# Reshaping a nanobody against a DsbA family protein

The surface this nanobody covers combines an exposed β-strand, a largely hydrophobic helix face beside it, and a nearby helix end with its adjoining loop. It belongs to a putative DsbA family dithiol-disulfide isomerase from Actinomycetota.

Target sequence: MKIEIWSDIACPWCYIGLSRFQQALDGFEHRDQVTVQLRSFQLDPTLPESYEGSEAEYLASSKGLDLGRASAMISQVAAVGAADGLPFDFDALSVANSRRAHRLLHLAQRQDPSGATTWALKKALFTAHFAEGRSIWDESVLRDLAASVGLTELGDLDSDQVDAEVEADIVQAGRLGIHAVPTFVFADKYGVSGAQPVEAFAEAIEQVWHELNPTPLITLATGSDNPSCGIDGC

Starting nanobody, the first baseline: QVQLVETGGGLVQPGGSLRLSCTASGFILYMLEVTWYRQAPGKQRELVAVISFFGGETNYTDSVRGRFTISRDNTKNMVYLQMNSLKPEDTAVYYCNVGDSDSWGQGTQVTVSS

Structure prediction before any mutation:
Amino acid sequence: MKIEIWSDIACPWCYIGLSRFQQALDGFEHRDQVTVQLRSFQLDPTLPESYEGSEAEYLASSKGLDLGRASAMISQVAAVGAADGLPFDFDALSVANSRRAHRLLHLAQRQDPSGATTWALKKALFTAHFAEGRSIWDESVLRDLAASVGLTELGDLDSDQVDAEVEADIVQAGRLGIHAVPTFVFADKYGVSGAQPVEAFAEAIEQVWHELNPTPLITLATGSDNPSCGIDGC
Amino acid sequence: QVQLVETGGGLVQPGGSLRLSCTASGFILYMLEVTWYRQAPGKQRELVAVISFFGGETNYTDSVRGRFTISRDNTKNMVYLQMNSLKPEDTAVYYCNVGDSDSWGQGTQVTVSS
Repeated sequence: MKIEIWSDIACPWCYIGLSRFQQALDGFEHRDQVTVQLRSFQLDPTLPESYEGSEAEYLASSKGLDLGRASAMISQVAAVGAADGLPFDFDALSVANSRRAHRLLHLAQRQDPSGATTWALKKALFTAHFAEGRSIWDESVLRDLAASVGLTELGDLDSDQVDAEVEADIVQAGRLGIHAVPTFVFADKYGVSGAQPVEAFAEAIEQVWHELNPTPLITLATGSDNPSCGIDGC
Repeated sequence: QVQLVETGGGLVQPGGSLRLSCTASGFILYMLEVTWYRQAPGKQRELVAVISFFGGETNYTDSVRGRFTISRDNTKNMVYLQMNSLKPEDTAVYYCNVGDSDSWGQGTQVTVSS
């Protein structure tokens, strides 16, 4: 069963949602027959390499909110993350364009087609961004994170060929009508939007799996096939 | 397992209108590509209309083009088939399907008779 996930490293609900999805998938009996593909998406492709402000200031400016409302939104997502055991440090958070981090994920996928390293790198990127105040644009940060998951010899992070792969994922999101992240696409048939509860992800995985892999109905015609039971009252 | 539910069928006179609805069970799962099919008695199931992905691109079989409109409301996880100028030839059981699945709902009966 194929599951594609459009997400952005800059998205706090992607950080929460992918953690919850992983917990649901880890509890799934047939997880070894599930393929997960991470797809690139950018909430704000117009961000500079580094934004001169806090996350709250950025959200207030970009969404047309007052700073008090933006700060309340940040506090709410941090409280949800804390309940899930996911740390947030929005005071330390460095707001940056996510494009280079997405290119790094595509380089990881090229080096390890299984996707296991790509997934580990995505988690490291989320932690670096949300919990450790590290810049997801900074090349030395990105190379350190890649090394931490066993990736070396990555080449040019600004390669046009790799960037075209990022763009292709974003174009595909547009064709699918994906305008919010995280978005989970199951078997090219069904979508799930947002950071759902673990139990809801688990139910979605089970429901689509059983559609794709129906249990053979064993007709117990043996109740009618026992050799002598054509006799009345048997 | 995901189950599709079709509703809105009934008996109408020629020239009448009906609106069919399609939804999926498992309420957090929303349908990507949805196709309406119909099956008249003794005939094979035939494609009627398609609505692709969230963008809402549509296509129709020639016999219904200009009379039927497929649409969707993603906030309700609903796909609709508005059927106008109904003809006796439109009499069939109507089914919705996701991604050309072999799994089918019970369908909804549409009967157009004078």

Every structure here, and every gain or loss in binding, is a computational estimate rather than a measurement. Each mutant is compared with the baseline, the best design so far. Numbering is sequential along each chain, not by an antibody scheme, and residues belong to the binder unless marked as the target's.

## 1. M31P, F54L, S101D

Met31 in CDR1 grazes target Lys189 and Tyr190, Phe54 in CDR2 rests on target Gly177 and Ile178, and Ser101 in CDR3 brushes target Lys189 and Glu211. Do M31P, F54L and S101D reduce predicted affinity?

No, they raise it, and all three enter the baseline. Pro31 settles against target Tyr190, though Val98 loses that contact. Leu54 keeps the same partners, and Asp101 has no stable one. Proline may stiffen CDR1 helpfully, but its share cannot be separated.

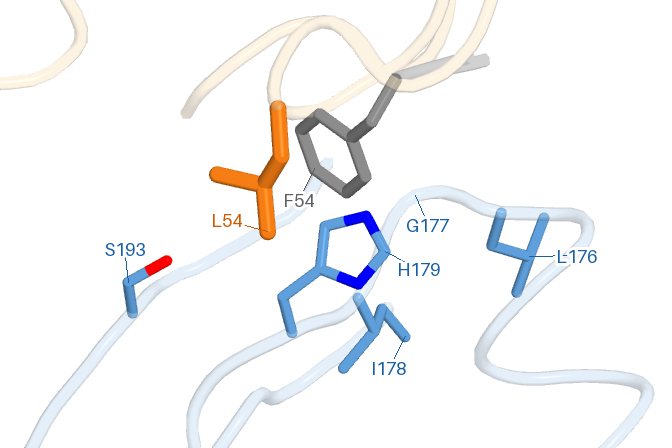
F54L near target Gly177 and Ile178, with the old side chain gray, the new one orange and target residues blue. Here and below, any dashes link polar atoms that lie close in one sampled model; the description keeps to bonds found in a majority of the models.

## 2. G26A, I28T, F53E

Gly26 skims target Gln207, while Ile28, also in CDR1, nestles among target Val192, Gln196, Ala200 and Ala204. CDR2's Phe53 meets target Thr183 and Gly191. Would G26A, I28T and F53E make a stronger or weaker candidate?

Much weaker, the prediction suggests, and no reliable binding pose emerges. Putting polar or charged groups into two hydrophobic contacts is a plausible cause.

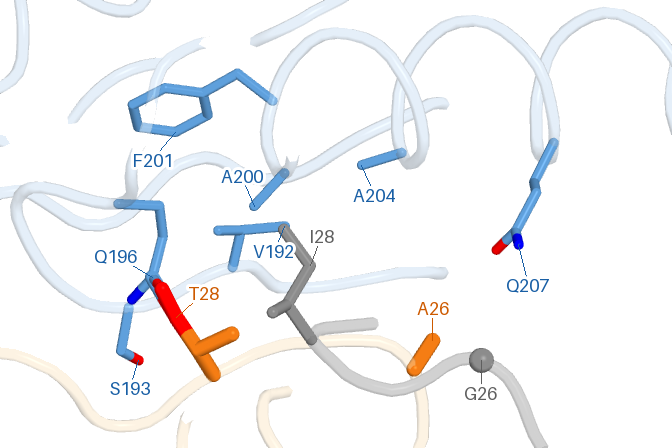
I28T and G26A near target Val192, Ala200, Ala204 and Gln207.

## 3. L29F, Y30F, P31R

Leu29 lies between strand and helix, against target Tyr190, Val192, Ala204, Gln207 and Val208. Tyr30 leans on target Gly191 and hydrogen-bonds to it, backbone to backbone, while Pro31 contacts target Tyr190. Would L29F, Y30F and P31R be expected to raise or lower binding?

Lower it sharply, most likely. The mutant cannot be placed with confidence. Phe29 may crowd its niche, and Arg31 may be unwelcome near target Lys189.

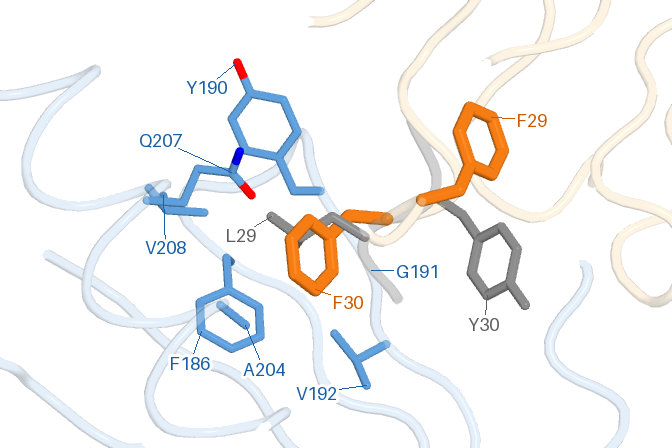
L29F and Y30F near target Tyr190, Gly191 and Val208.

## 4. I28R, Y30S

Ile28 covers the patch around target Val192 and Ala204, and Tyr30 pairs with target Gly191. How would I28R and Y30S change engagement?

They greatly weaken predicted engagement, leaving no convincing pose. A long, charged arginine probably suits this mostly nonpolar patch poorly, though serine may contribute.

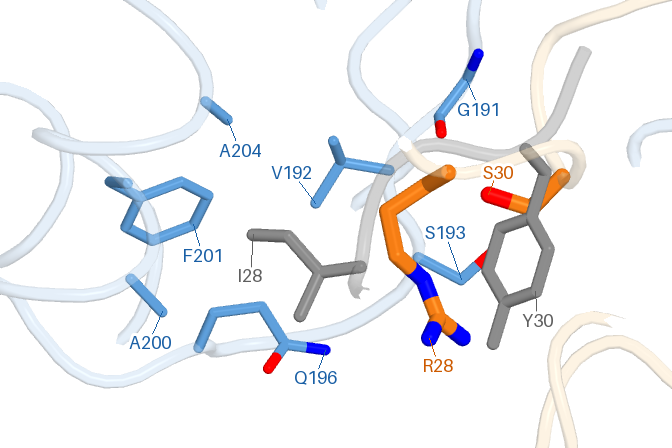
I28R and Y30S, laid onto the baseline's pose, near target Gly191, Val192 and Ala204.

## 5. L32P, F53L, L54F

Leu32 in CDR1 touches target Val185, Asp188, Lys189 and Tyr190, sharing a backbone hydrogen bond with that lysine. Phe53 meets target Thr183 and Gly191, and Leu54 target Gly177 and Ile178. Weaker or stronger: the binder with L32P, F53L and L54F?

Far weaker, as modelled, with its position uncertain. Proline lacks a backbone amide hydrogen and could disrupt pairing with the target's strand.

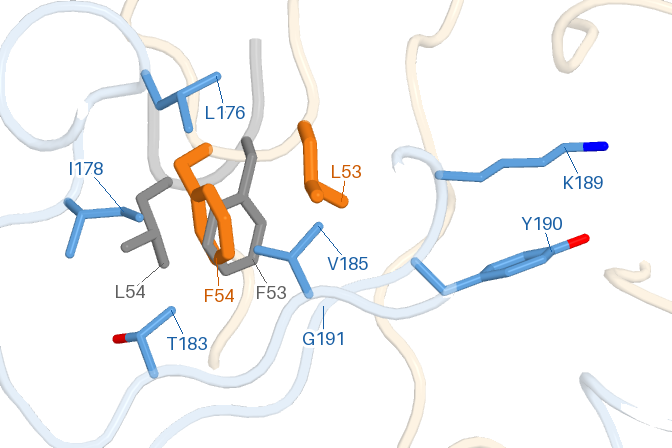
L54F and F53L near target Leu176, Ile178 and Thr183.

## 6. Y30I, G99R

Tyr30 both leans on and hydrogen-bonds to target Gly191, while Gly99 in CDR3 makes no lasting contact. What happens to affinity when Y30I and G99R are introduced?

Predicted affinity rises, and both substitutions are carried forward. Ile30 keeps only the backbone bond, and Arg99 just grazes target Lys189. The contacts do not explain the gain, although β-branched isoleucine may favor an extended backbone.

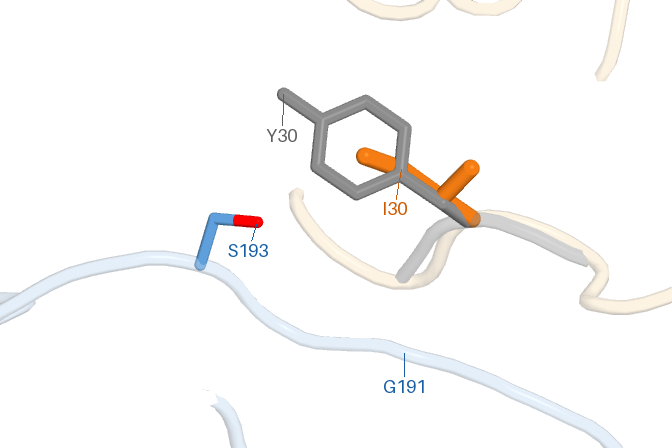
Y30I near target Gly191 and Ser193.

## 7. I30S, L32K

Ile30 bonds to target Gly191, and Leu32 lies along target Asp188, Lys189 and Tyr190. Do I30S and L32K reduce predicted affinity?

Yes, greatly. Both backbone bonds survive, and Lys32 reaches target Leu176 and forms a salt bridge with target Asp188, but leaves target Tyr190. The charge pair may not repay the lost hydrophobic contact, and serine may loosen the loop.

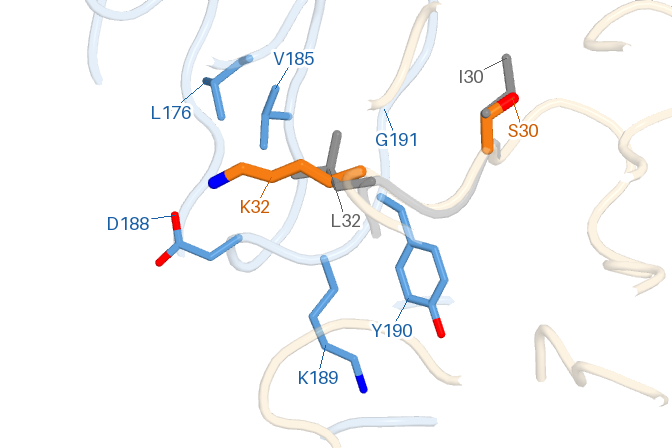
L32K and I30S near target Asp188, Lys189, Tyr190 and Gly191.

## 8. F27L, L29M, I30Q

Phe27 in CDR1 has no stable partner, Leu29 sits among target Phe186, Tyr190, Ala204, Gln207 and Val208, and Ile30 pairs with target Gly191. Would F27L, L29M and I30Q make a stronger or weaker candidate?

Much weaker, by prediction. Leu27 brushes target Gln207, Met29 trades target Phe186 for Val192, and Gln30 keeps the bond. Phe53 even gains contact with target Thr183 and a backbone bond to target Leu176. These contacts leave the drop unexplained, though the more flexible side chains may be costly to order.

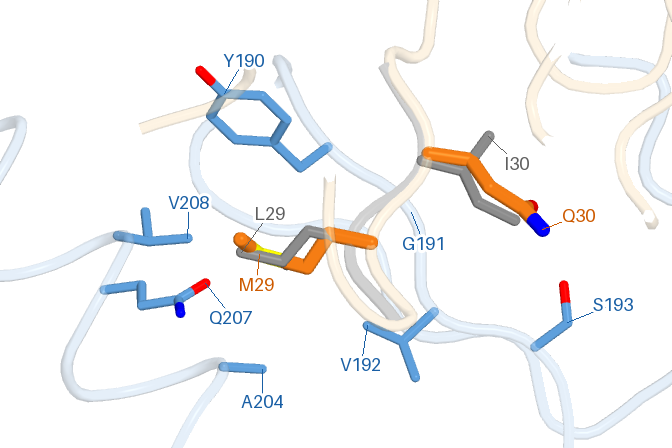
L29M and I30Q near target Tyr190, Gly191 and Val192.

## 9. F53M, L54I

Phe53 now rests against target Leu176, Ile178 and Gly191, and Leu54 against target Gly177. Would F53M and L54I be expected to raise or lower binding?

Lower it, most likely. Ile54 touches target Leu176 and Gly177, but Met53 finds no lasting partner, suggesting that the aromatic ring's packing is missed.

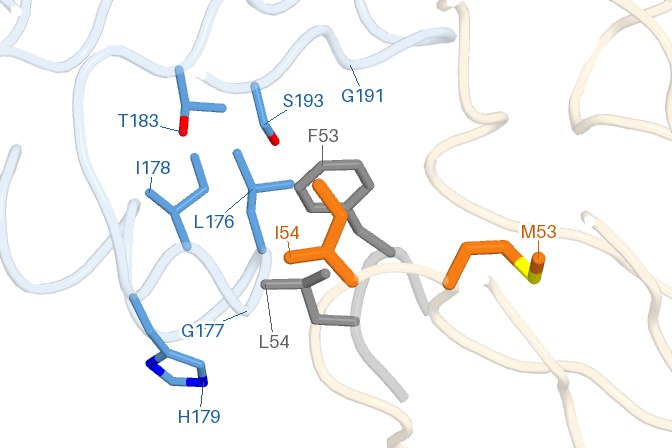
L54I and F53M near target Leu176, Gly177 and Ile178.

## 10. I30V, L32Y, F53I

Ile30 and Leu32 follow the target from Asp188 to Gly191, while Phe53 spans target Leu176, Ile178 and Gly191. How would I30V, L32Y and F53I change engagement?

They sharply weaken modelled engagement. The backbone bonds hold, and Val30 adds packing against target Gly191. Tyr32 gains target Leu176 and Val185 but loses target Tyr190, and Ile53 retains only target Leu176. Extra bulk at 32 and shorter reach at 53 may spoil the fit.

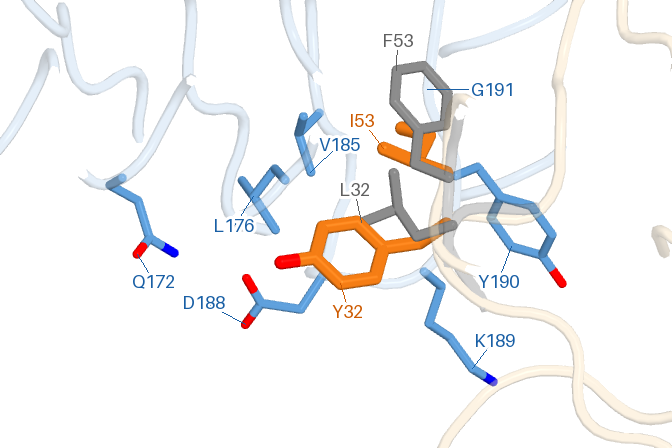
L32Y and F53I near target Leu176, Val185 and Tyr190.

## 11. P31E, V98A

Pro31 presses against target Tyr190, and Val98 in CDR3 against target Lys189. Weaker or stronger: the binder with P31E and V98A?

Far weaker, as computed. Glu31 still touches the tyrosine, but Ala98 loses the lysine. New contacts from Phe53 to target Thr183 and Glu57 to target Arg175 do not compensate. Lost loop rigidity, lost packing or both could be responsible.

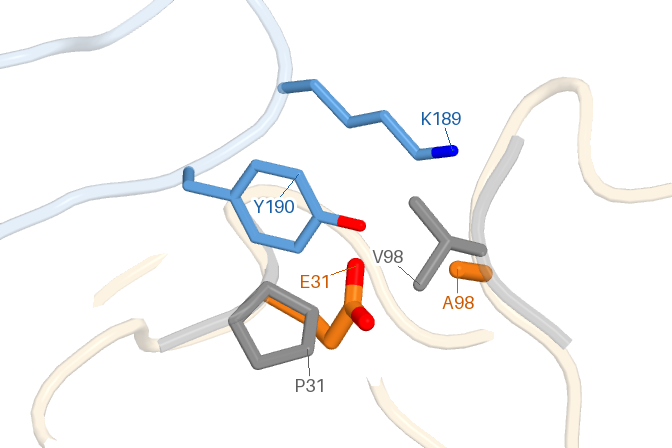
P31E and V98A near target Lys189 and Tyr190.

## 12. S52L, D100G

Neither Ser52 in CDR2 nor Asp100 in CDR3 touches the target consistently. What happens to affinity with S52L and D100G?

Predicted affinity rises, and this mutant becomes the baseline. Neither new residue makes a stable contact, but Asp101 gains a salt bridge with target Lys189. The effect seems indirect: glycine may let CDR3 turn the neighboring aspartate toward the lysine.

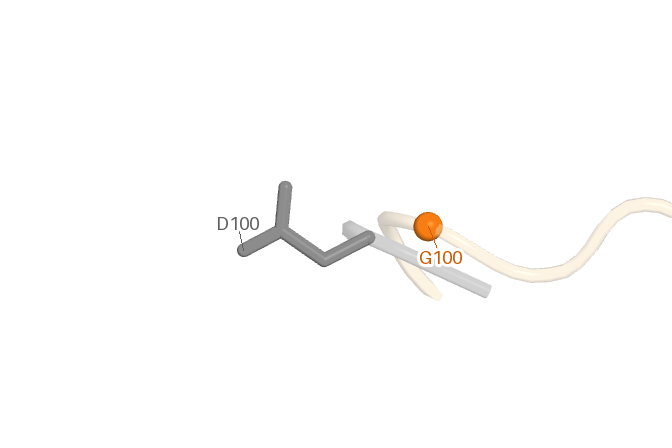
D100G, with no target residue close enough to be drawn.

## 13. I28T, L32I, L54F

Ile28 contacts target Val192, Gln196, Ala200 and Ala204, Leu32 lines target Asp188 to Tyr190, and Leu54 meets target Gly177. Do I28T, L32I and L54F reduce predicted affinity?

Yes, by a wide margin. Thr28 only skims its patch, Ile32 exchanges target Asp188 for Val185, and Phe54 adds target Ser193. Gln1 slips off target Glu211, and Pro31 off target Tyr190. Poorer hydrophobic packing at 28 is a likely contributor, consistent with mutants 2 and 4.

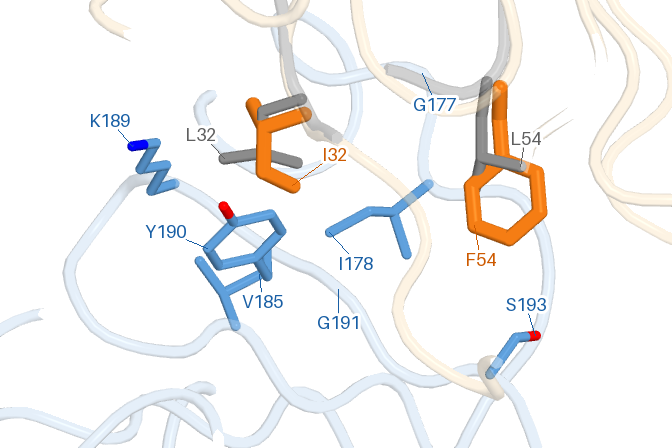
L32I and L54F near target Gly177, Val185, Tyr190 and Ser193.

## 14. I30Y, L54F

Ile30 bonds to target Gly191, and Leu54 rests on target Gly177. Would I30Y and L54F, which restore two starting residues, make a stronger or weaker candidate?

Much weaker, it seems from the prediction. Tyr30 keeps the bond and Phe54 adds target Ile178, but Pro31 leaves target Tyr190 and Asp101 loses its salt bridge. The larger rings may shift how the binder sits.

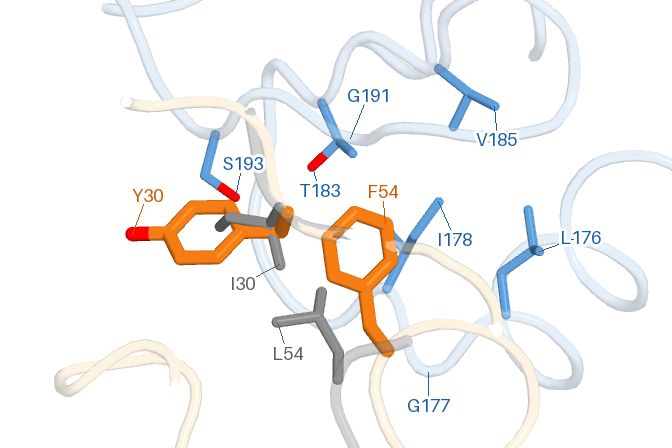
L54F and I30Y near target Gly177, Ile178 and Gly191.

## 15. I30L, L32T

Ile30 pairs with target Gly191, and Leu32 with target Lys189 while touching both its neighbors. Would I30L and L32T be expected to raise or lower binding?

Lower it, most likely. Leu30 adds packing against target Gly191, and Thr32 adds hydrogen bonds to the backbone of target Asp188 and Lys189. However, Pro31 and Leu54 lose their packing and Asp101 its salt bridge, which may outweigh the new bonds.

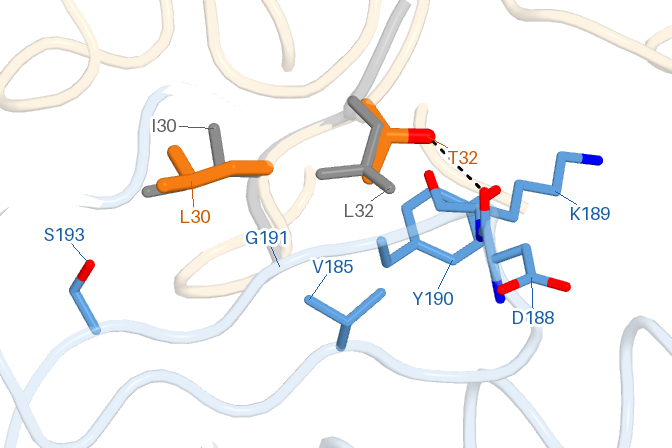
L32T and I30L near target Asp188, Lys189 and Gly191.

## 16. I30G, F53L

Ile30 holds target Gly191 through its backbone, and Phe53 contacts target Leu176. How would I30G and F53L change engagement?

They greatly weaken predicted engagement, and no dependable pose remains. Glycine may leave CDR1 too mobile, while leucine may replace the ring poorly.

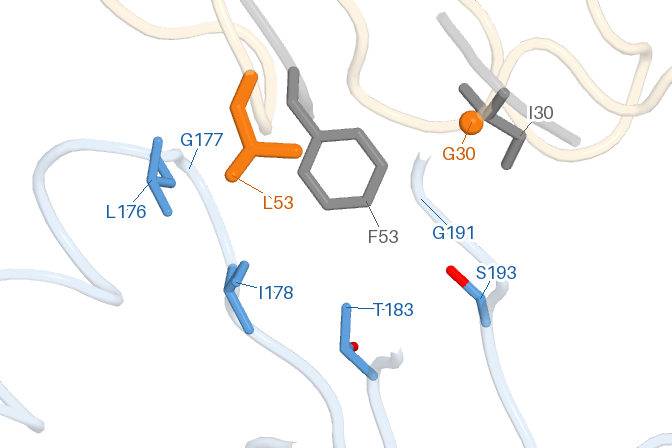
F53L and I30G, laid onto the baseline's pose, near target Leu176 and Gly191.

## 17. L32Q, L54N

Leu32 lies along target Asp188 to Tyr190, and Leu54 against target Gly177. Weaker or stronger: the binder with L32Q and L54N?

Weaker, as modelled. Gln32 keeps the backbone bond but trades target Asp188 and Tyr190 for target Leu176 and Val185, and Pro31 also loses the tyrosine. Asn54 gains a hydrogen bond to the backbone of target Gly177, which may not repay stripping water from two amides.

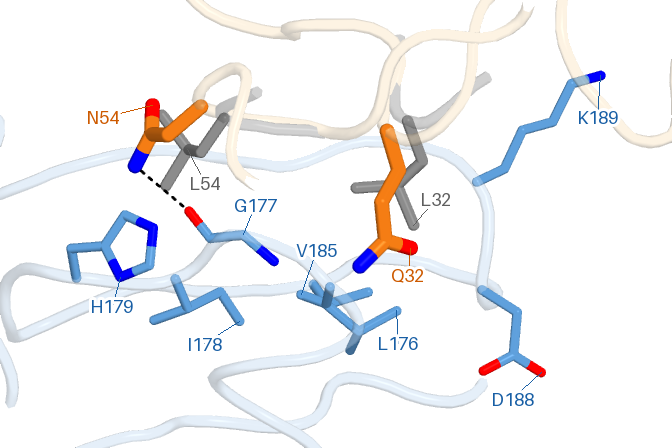
L32Q and L54N near target Leu176, Gly177, Val185 and Lys189.

## What does this target want from a binder?

The best design is mutant 12, which carries Y30I, M31P, S52L, F54L, G99R, D100G and S101D. Its predicted binding is far better than the starting design's, with moderate confidence in the interface.

Final sequence: QVQLVETGGGLVQPGGSLRLSCTASGFILIPLEVTWYRQAPGKQRELVAVILFLGGETNYTDSVRGRFTISRDNTKNMVYLQMNSLKPEDTAVYYCNVRGDDSWGQGTQVTVSS

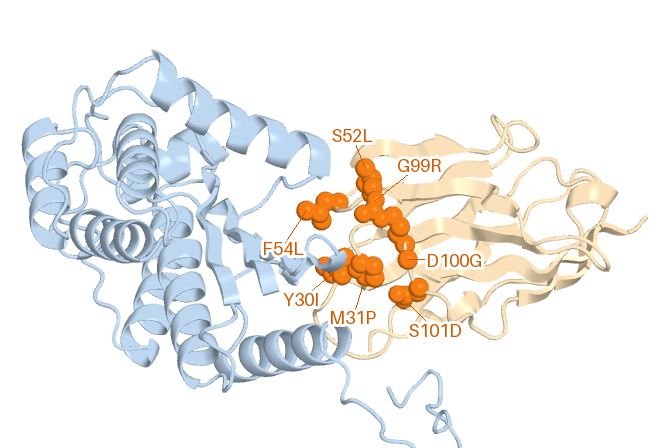
The final complex, with the target pale blue, the binder pale orange and side chains that differ from the start as orange spheres.

The predictions favor a CDR1 that pairs with the target's strand, bonding through the backbone at 30 and 32 to target Gly191 and Lys189. Medium-sized aliphatic side chains suit this stretch: Ile28 and Leu29 between strand and helix, Ile30 along the strand, and Leu32 joining Pro31 against target Tyr190. In the final model, Phe27 also covers the target's helix from Ala200 to Gln207.

Around this core, they favor aromatic Phe53 on target Leu176, aliphatic Leu54 on target Gly177, and hydrophobic Val98 with acidic Asp101 at target Lys189.

They disfavor mutants with polar residues at 28 or 32, proline at 32, very small residues at 30, no ring at 53, or phenylalanine at 54. Because every substitution comes with others, these are patterns rather than isolated effects. Above all, the predictions argue against buying a new hydrogen bond or salt bridge at the cost of packing around target Tyr190.